Designing a minibinder against a TetR family regulator

A histidine, followed by a proline, sits on one helix of the binding site on our target, a TetR family transcriptional regulator from Actinomycetaceae. Our binder is a helical protein of 67 residues. Nothing here is measured at the bench: every structure and every change in binding comes from computation.

Target sequence: MQSKRRTGEELLDALAAAIMAELTEHGYQNLTFEGVARRAKTSKPVLYRRFTTRSEMVTFAAVRTAPTFLTELQGSTSLRKDFQNLVNVLQRWMEHIEIVTVLGVLSEASPQQREHFSAVTVHPGLVAVTRLYRAAIARGELSEAVLDPFYVRFPMLLLLADILTRGKVDKTELMKLVDRVIIPRLTTL

Starting binder: MSEEEYKIFIKFLKENLTEEDFDLVLEFMTLDQLNNYQEYDAYSVVREFGLDTSDYDDFVDEELAKQ

Here is the predicted structure of the unmutated complex.
């Protein structure tokens, strides 16, 4: 028997699925509250209670249905392999939601909404990086100096900048950043 | 997210995560302001750590019933 909270989860899952389906069929620029409500078999007031803009709707749906960093980055064996797996998660994220949609969301977001986007997307990646660093420290591959927040942010900043400016994930180019810049800097601290 | 909802959310994480992981949540995944996280964001964090969202729902219901 489902609780009232579990029924609420079913609504959130239905909303996320409807939003992602509307994105796939119509694209970000044509996504509307009315279209989402119709597909989810709910009303616009239900949506307005949770979201004020389509930027917020799409952020919600993308995050709720995306690959997770922590569950996808299990079984750490070496620093380089862990970065390869991180790059693979980033690729699955970009396959899940196109970069053009991410740019649309960010272009329409207020400063507060952009901060929220970062909190629900980038920050879980930072937790995952910190875990990878701790495992590498335990293996003797890194010193504790890498736990400085600057160095925790360092890999994500470089990898995301390449993806954003290139407009796609190119794993060969990302691994060049890992091999030539990220790992050498981390291992010399 | 209301202050009370946030407190319940943080309590659940504290009770279900290692001390190390809970410290990471406090450092990287909490809001500068209470309103930055929406109620549905709590589920995303719970899922990110591989915790059961139905356990979170039951916990919220239990905590609210104490009021």
């Amino acid at each position: 028997m489902q609780s009232k909270r579990r029924t609420g989860e079913e609504l959130l899952d239905a909303l996320a699925a409807a939003i992602m389906a509307e994105l796939t069929e119509h694209g970000y620029q044509n996504l509307t509250f009315e279209g989402v409500a119709r597909r989810a078999k709910t009303s616009k007031p239900v949506l307005y209670r949770r979201f004020t803009t389509r930027s917020e709707m799409v952020t919600f749906a993308a995050v709720r249905t995306a690959p997770t960093f922590l569950t996808e980055l299990q079984g750490s064996t070496s620093l380089r392999k862990d970065f390869q797996n991180l790059v693979n998660v980033l690729q699955r994220w970009m396959e899940h939601i196109e970069i053009v949609t991410v740019l649309g969301v960010l272009s329409e977001a207020s400063p507060q909404q952009r901060e929220h986007f970062s909190a629900v997307t980038v920050h879980p990646g930072l937790v995952a990086v910190t875990r990878l660093y701790r495992a590498a420290i335990a293996r003797g591959e890194l010193s504790e100096a890498v736990l400085d927040p600057f160095y925790v942010r360092f890999p994500m900043l470089l990898l995301l900048a390449d993806i954003l400016t290139r407009g796609k994930v190119d794993k060969t180019e990302l691994m060049k950043l890992v091999d030539r810049v990220i790992i050498p800097r981390l291992t010399t601290l | 997210m209301s202050e009370e909802e946030y407190k319940i959310f943080i309590k659940f994480l504290k009770e279900n995560l290692t001390e190390e992981d809970f410290d990471l949540v406090l450092e990287f995944m909490t809001l500068d302001q209470l309103n930055n996280y929406q109620e549905y964001d709590a589920y995303s964090v719970v899922r990110e750590f591989g915790l059961d969202t139905s356990d979170y729902d039951d916990f919220v219901d239990e905590e609210l019933a104490k009021q």

Every swap is made in the binder, and the residues it touches belong to the target. Each variant is built on the working design, the best one yet, and compared with it.

1. We swap N to R at position 36 and Y to M at 40. N36 rests against target H116, and Y40 against L12, F51 and F60. Would adopting this variant improve our binder? Prediction: no, a large setback. The model cannot place it reliably on the target, so contacts offer no explanation.

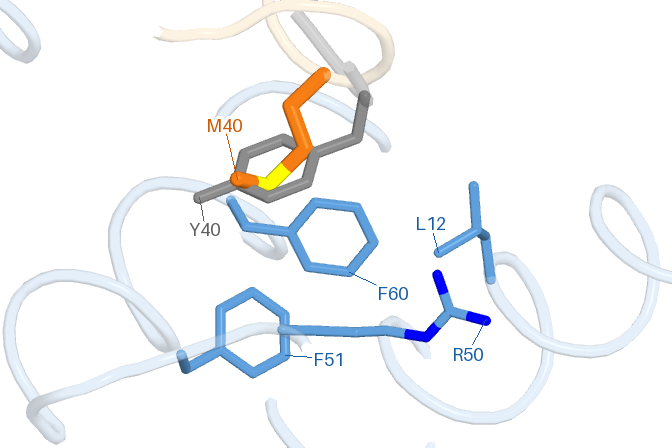
Y to M at position 40 near target L12, F51 and F60, with the old side chain gray, the new one orange and target residues blue. Each close-up shows one of several predicted models, with close polar atoms joined by dashes; the text follows the consensus of the predictions, so the two can differ.

2. Next come S to D at 44, D to G at 57 and D to Q at 61. S44 grazes target V63, D57 forms a salt bridge with R5, and D61 brushes S3 and R5. Would these make the binder better? Prediction: probably not; it looks far worse. Its placement is uncertain. Losing the salt bridge could matter, as could putting flexible glycine in a helix.

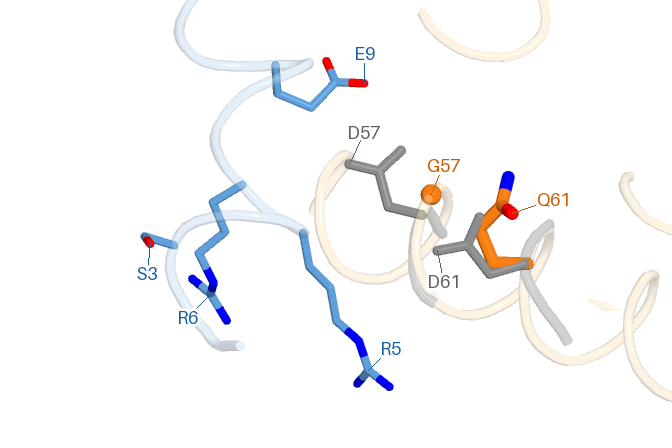
D to G at 57 and D to Q at 61, near target S3, R5, R6 and E9.

3. Take S to T at 44, beside target V63, and R to V at 47, where arginine hydrogen-bonds to the backbone of V63 and R64. How should this variant rank in binding? Prediction: far below the working design. No dependable complex emerges. Valine cannot make those bonds, and both new residues are β-branched, which may unsettle their helix.

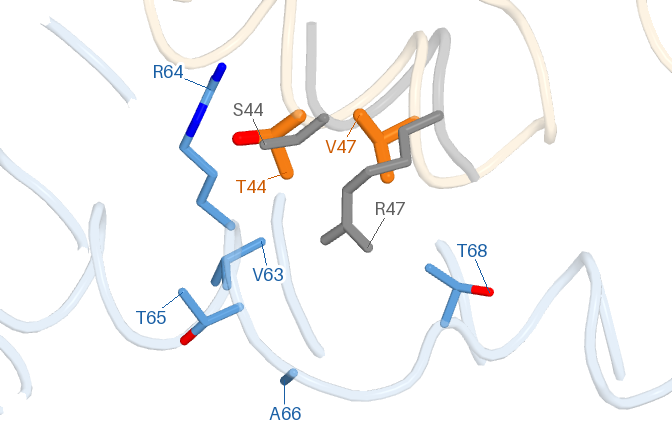
R to V at 47 and S to T at 44, near target V63 and R64.

4. Try F to M at 28, N to D at 36 and D to Y at 57. F28 lies against target L126, V127 and V152, N36 meets H116, and D57 pairs with R5. What does this do to affinity? Prediction: reduces it. The binding arrangement is unresolved; losing the ring or the salt bridge might contribute.

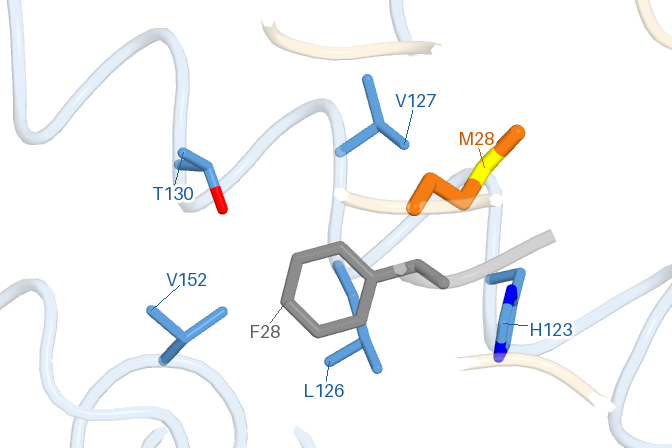
F to M at 28, near target L126, V127 and V152.

5. We change R to T at 47, S to W at 54 and V to D at 60. R47 bonds to the target backbone, S54 skims R6, and V60 leans on R5. Is binding up, down or flat? Prediction: sharply down. There is no trustworthy pose, though this second failure without R47 hints that its long side chain is useful.

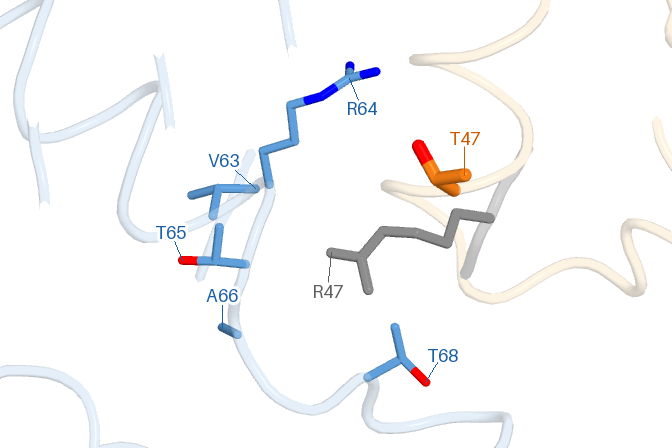
R to T at 47 near target V63 and R64, with the variant laid onto the earlier design's pose.

6. Consider F to Y at 28, M to F at 29 and Y to M at 40. F28 and Y40 occupy separate hydrophobic patches, while M29 just reaches target H123 and P124. Would switching improve our binder? Prediction: no, a setback. With the complex poorly defined, no one swap can be blamed.

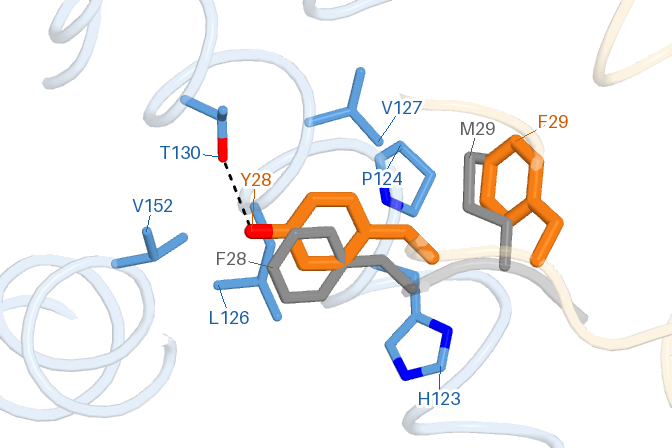
F to Y at 28 and M to F at 29, near target H123, P124 and V127.

7. Now we swap M to W at 29, at the fringe of target H123 and P124, and V to F at 45, which has no lasting contact. Would these make the binder better? Prediction: probably yes, by a wide margin. W29 covers H123, P124 and V127 and hydrogen-bonds to the backbone of A119. Its broad ring and NH donor likely explain the gain, although F45, still away from the target, could help internally. This becomes the working design.

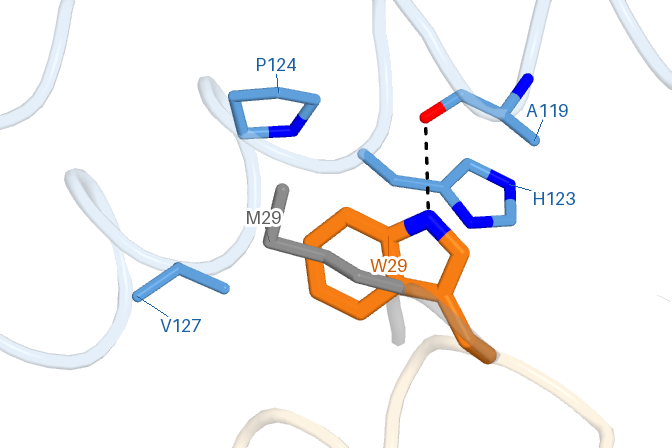
M to W at 29, near target A119, H123, P124 and V127.

8. We combine F to Y at 28, E to Y at 48 and D to T at 58. F28 sits by target V152, E48 hydrogen-bonds to the loop backbone at F69 and L70, and D58 makes no regular contact. Where should this variant rank? Prediction: far below the working design. Y28 trades V152 for a hydrogen bond to T130, and Y48 gives up the loop bonds for one to V120. A bulky ring may fit poorly at 48.

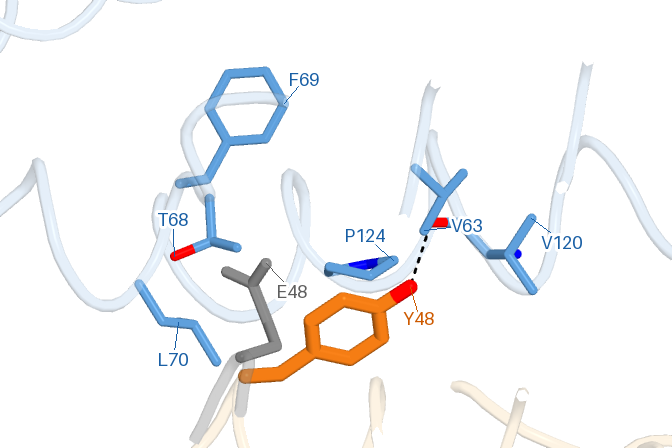
E to Y at 48, near target T68, F69, L70 and V120.

9. Try E to D at 20, E to D at 48 and F to Y at 49. E20 pairs with target R134, E48 holds the loop, and F49 touches L70 and V127. What happens to affinity? Prediction: it falls steeply. D20 loses the salt bridge, D48 keeps only T68, and Y49 leaves V127. The binder shifts, costing W29 its bond to A119. Aspartate, one carbon shorter, probably lacks the reach.

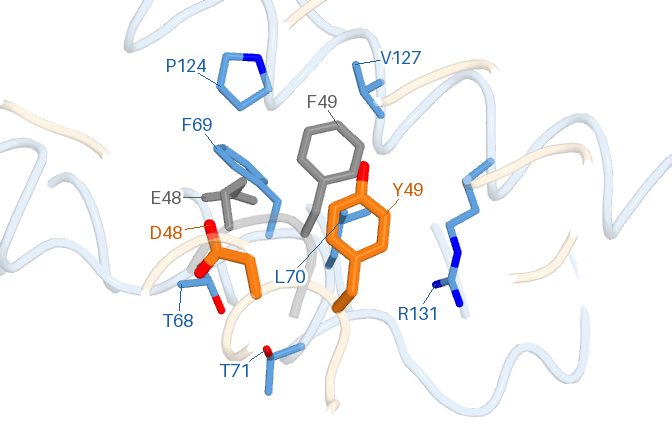
E to D at 48 and F to Y at 49, near target T68, L70 and V127.

10. Take S to Q at 44, which skirts target V63 and R64, and D to W at 61, now salt-bridged to R5. Is binding up, down or flat? Prediction: flat. Q44 bonds to the backbone of V63 and W61 meets M1, but the salt bridge and binder E48's bond to L70 disappear. Gains and losses may cancel, and we keep the working design.

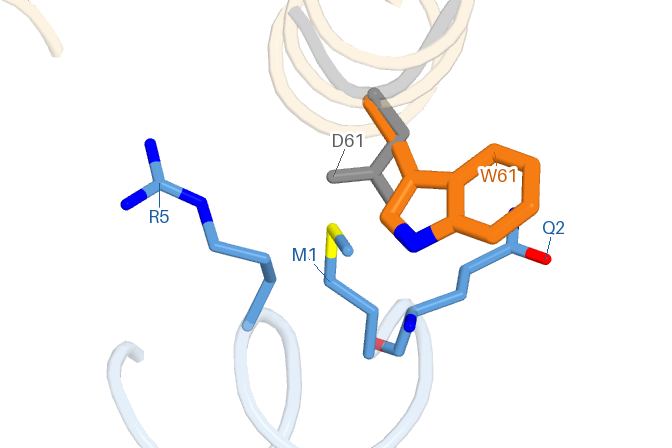
D to W at 61, near target M1, Q2 and R5.

11. We pair F to Y at 28, beside target V152, with E to Q at 48, on the loop. Would adopting this improve our binder? Prediction: no, it is a lateral change. Y28 again bonds to T130, while Q48 exchanges the loop bonds for the backbone of V120. Those bonds thus seem replaceable, and variant 8's drop more likely traces to Y48 or T58.

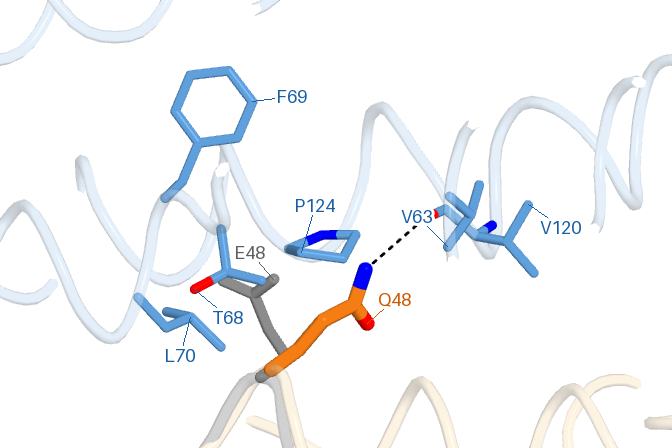
E to Q at 48, near target T68, V120 and P124.

12. Next are Y to F at 40, Y to L at 43 and E to R at 48. Y40 touches its hydrophobic patch and bonds to the backbone of target R50, Y43 rests on E9, and E48 holds the loop. Would these help? Prediction: probably not; it looks much worse. No reliable pose appears. Arginine may be ill suited to backbone groups that welcome a carboxylate.

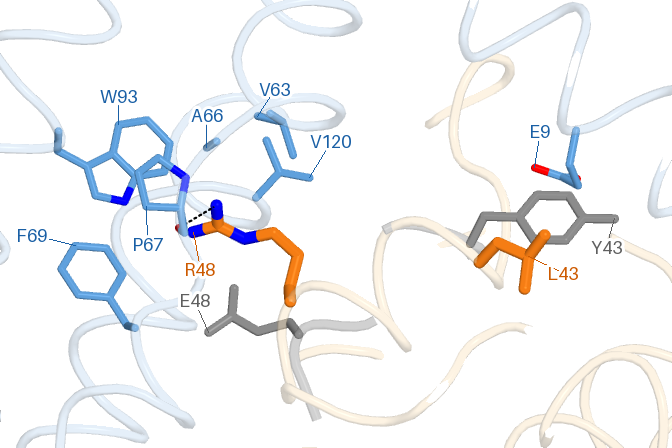
E to R at 48 and Y to L at 43, near target E9, F69 and V120.

13. We add three acids: S to D at 44, L to E at 64 and A to D at 65. S44 lightly meets target V63 and R64, L64 grazes R5, and A65 has no stable partner. How should this rank? Prediction: far below the working design. Its position is uncertain. D44 also features in variant 2, making it a suspect, though it is never tested alone.

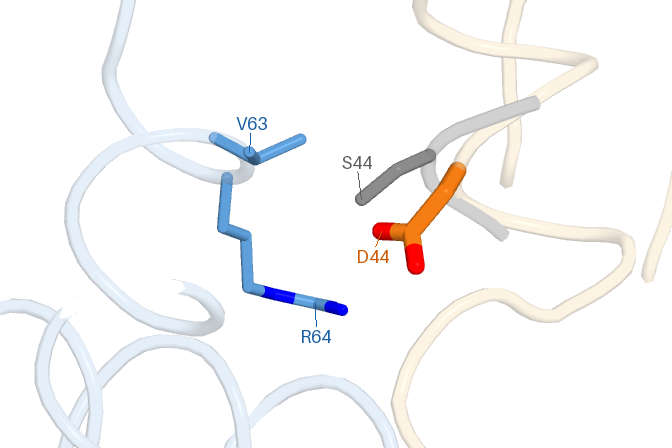
S to D at 44, near target V63 and R64.

14. Try Y to L at both 40 and 43, with L to D at 64. Y40 contacts target L12, R50, F51 and F60, Y43 contacts E9, and L64 brushes R5. What does this do to affinity? Prediction: greatly reduces it. The leucines keep the same neighbors, but the hydrogen bond to R50 goes, D64 loses touch, and binder E39 loses its salt bridge to R5. These modest changes do not clearly explain so large a fall.

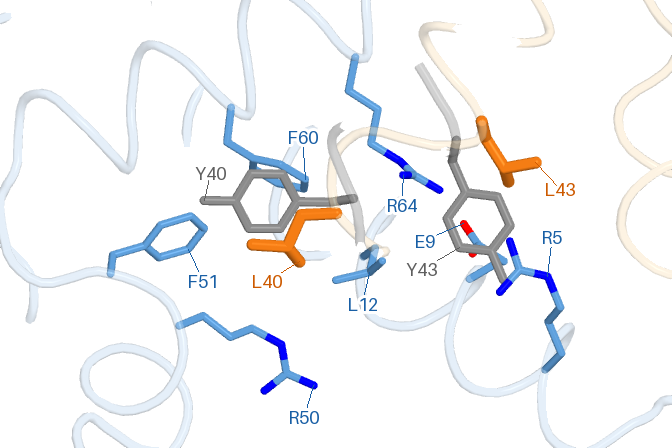
Y to L at 40 and 43, near target E9, L12, F51 and F60.

15. We swap W to S at 29, Y to H at 43 and D to A at 58. W29 spans target H123, P124 and V127, Y43 meets E9, and D58 has no fixed partner. Up, down or flat? Prediction: far down. H43 still meets E9, but S29 holds nothing and the binder moves. Losing tryptophan's broad contact is the likeliest cause.

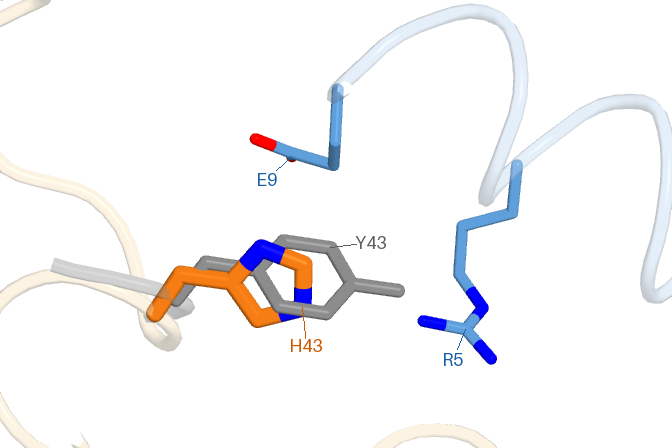
Y to H at 43 near target R5 and E9, with the old binder laid onto the new pose.

16. Consider F to W at 28, against target L126, V127 and V152, and T to V at 53, currently without a consistent contact. Would switching improve our binder? Prediction: no, a sideways move. W28 reaches P149 and R153 but leaves V127, suggesting room for a larger ring without much reward. The working design stays.

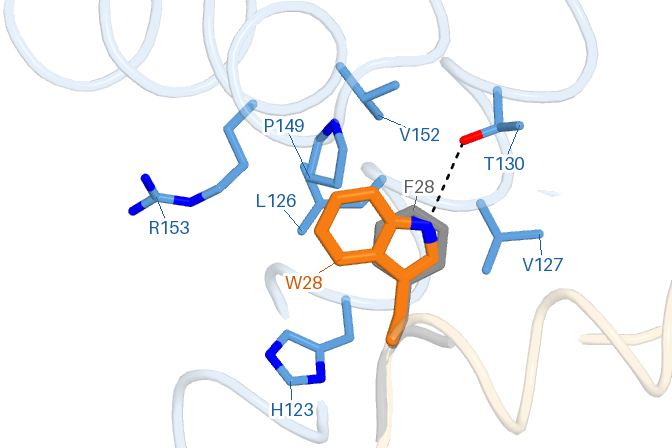
F to W at 28, near target L126, P149, V152 and R153.

17. We make L to E at 31, N to R at 36 and Y to M at 40. Neither L31 nor N36 now engages the target steadily, while Y40 lies against L12, F51 and F60. Would these make the binder better? Prediction: probably, yes. R36 forms a salt bridge with target E56, and it and M40 both touch H116; E31 stays clear. These two contacting swaps fail in variant 1, so they may depend on W29, F45 or E31. We carry all three swaps forward.

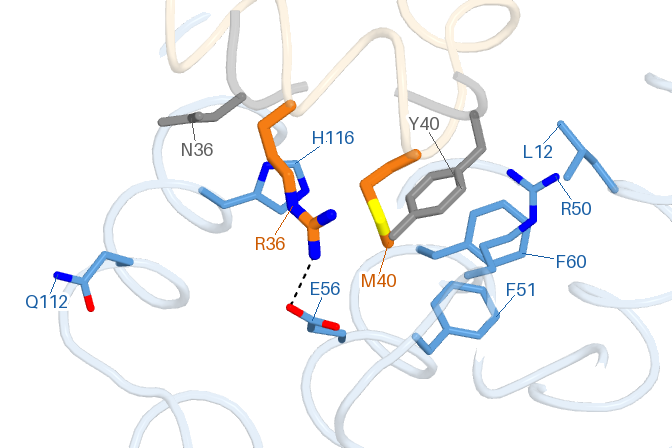
Y to M at 40 and N to R at 36, near target F51, E56 and H116.

18. Take F to Y at 28, beside target V152, with Q to K at 38 and S to K at 54, both lacking regular contacts. How should this variant rank? Prediction: above the working design. Y28 bonds to T130, and binder M40 moves from F51 to F60, V63 and V120, though R36 loses its salt bridge. The lysines find no partner but may ease repulsion within this acidic binder. Earlier variants with Y28 bring no gain, so credit is unclear. All three swaps stay.

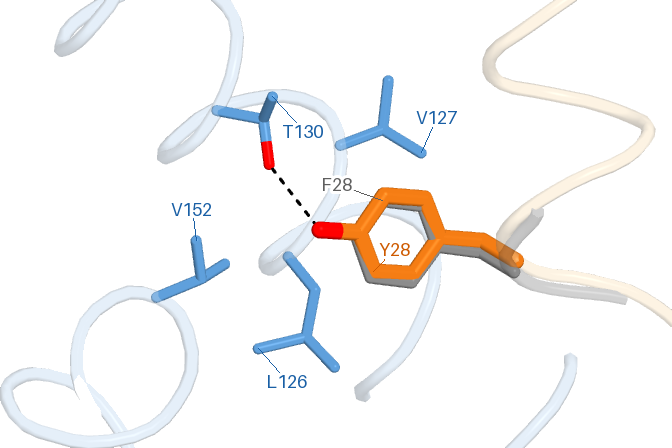
F to Y at 28, near target L126, V127, T130 and V152.

Variant 18 is the overall best, predicted to bind far better than the start. It carries the swaps of variants 7, 17 and 18.

Final binder: MSEEEYKIFIKFLKENLTEEDFDLVLEYWTEDQLNRYKEMDAYSFVREFGLDTKDYDDFVDEELAKQ

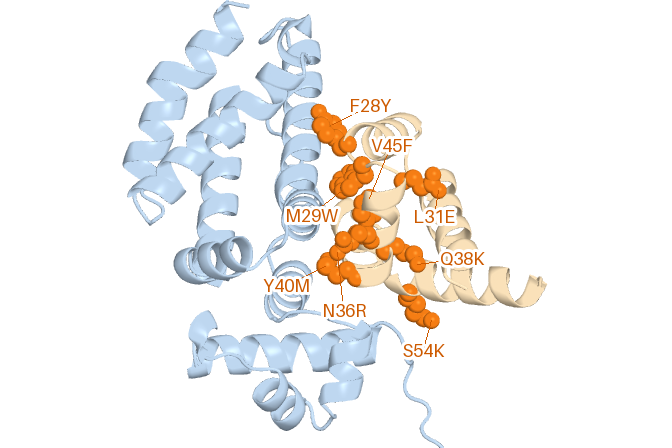
The final complex, with the target pale blue, the binder pale orange and side chains that differ from the start as orange spheres.

What does this target want? The predictions favor tryptophan at binder position 29, over target H123, P124 and V127, and an aromatic ring at 28 beside L126. They favor hydrophobic side chains at 24 and 49 against V127, and methionine at 40 near F60 and V120 once the surrounding swaps are present. The best design also keeps acids at 20 and 21 for target R134 and R131, tyrosine at 43 and arginine at 47 by E9, and glutamate at 48 for the loop backbone, where glutamine seems tolerable.

The predictions argue against serine at 29, aspartate at 44, short branched residues at 47, and aspartate, tyrosine or arginine at 48. Each is tested only alongside other swaps, so these warnings remain inferences.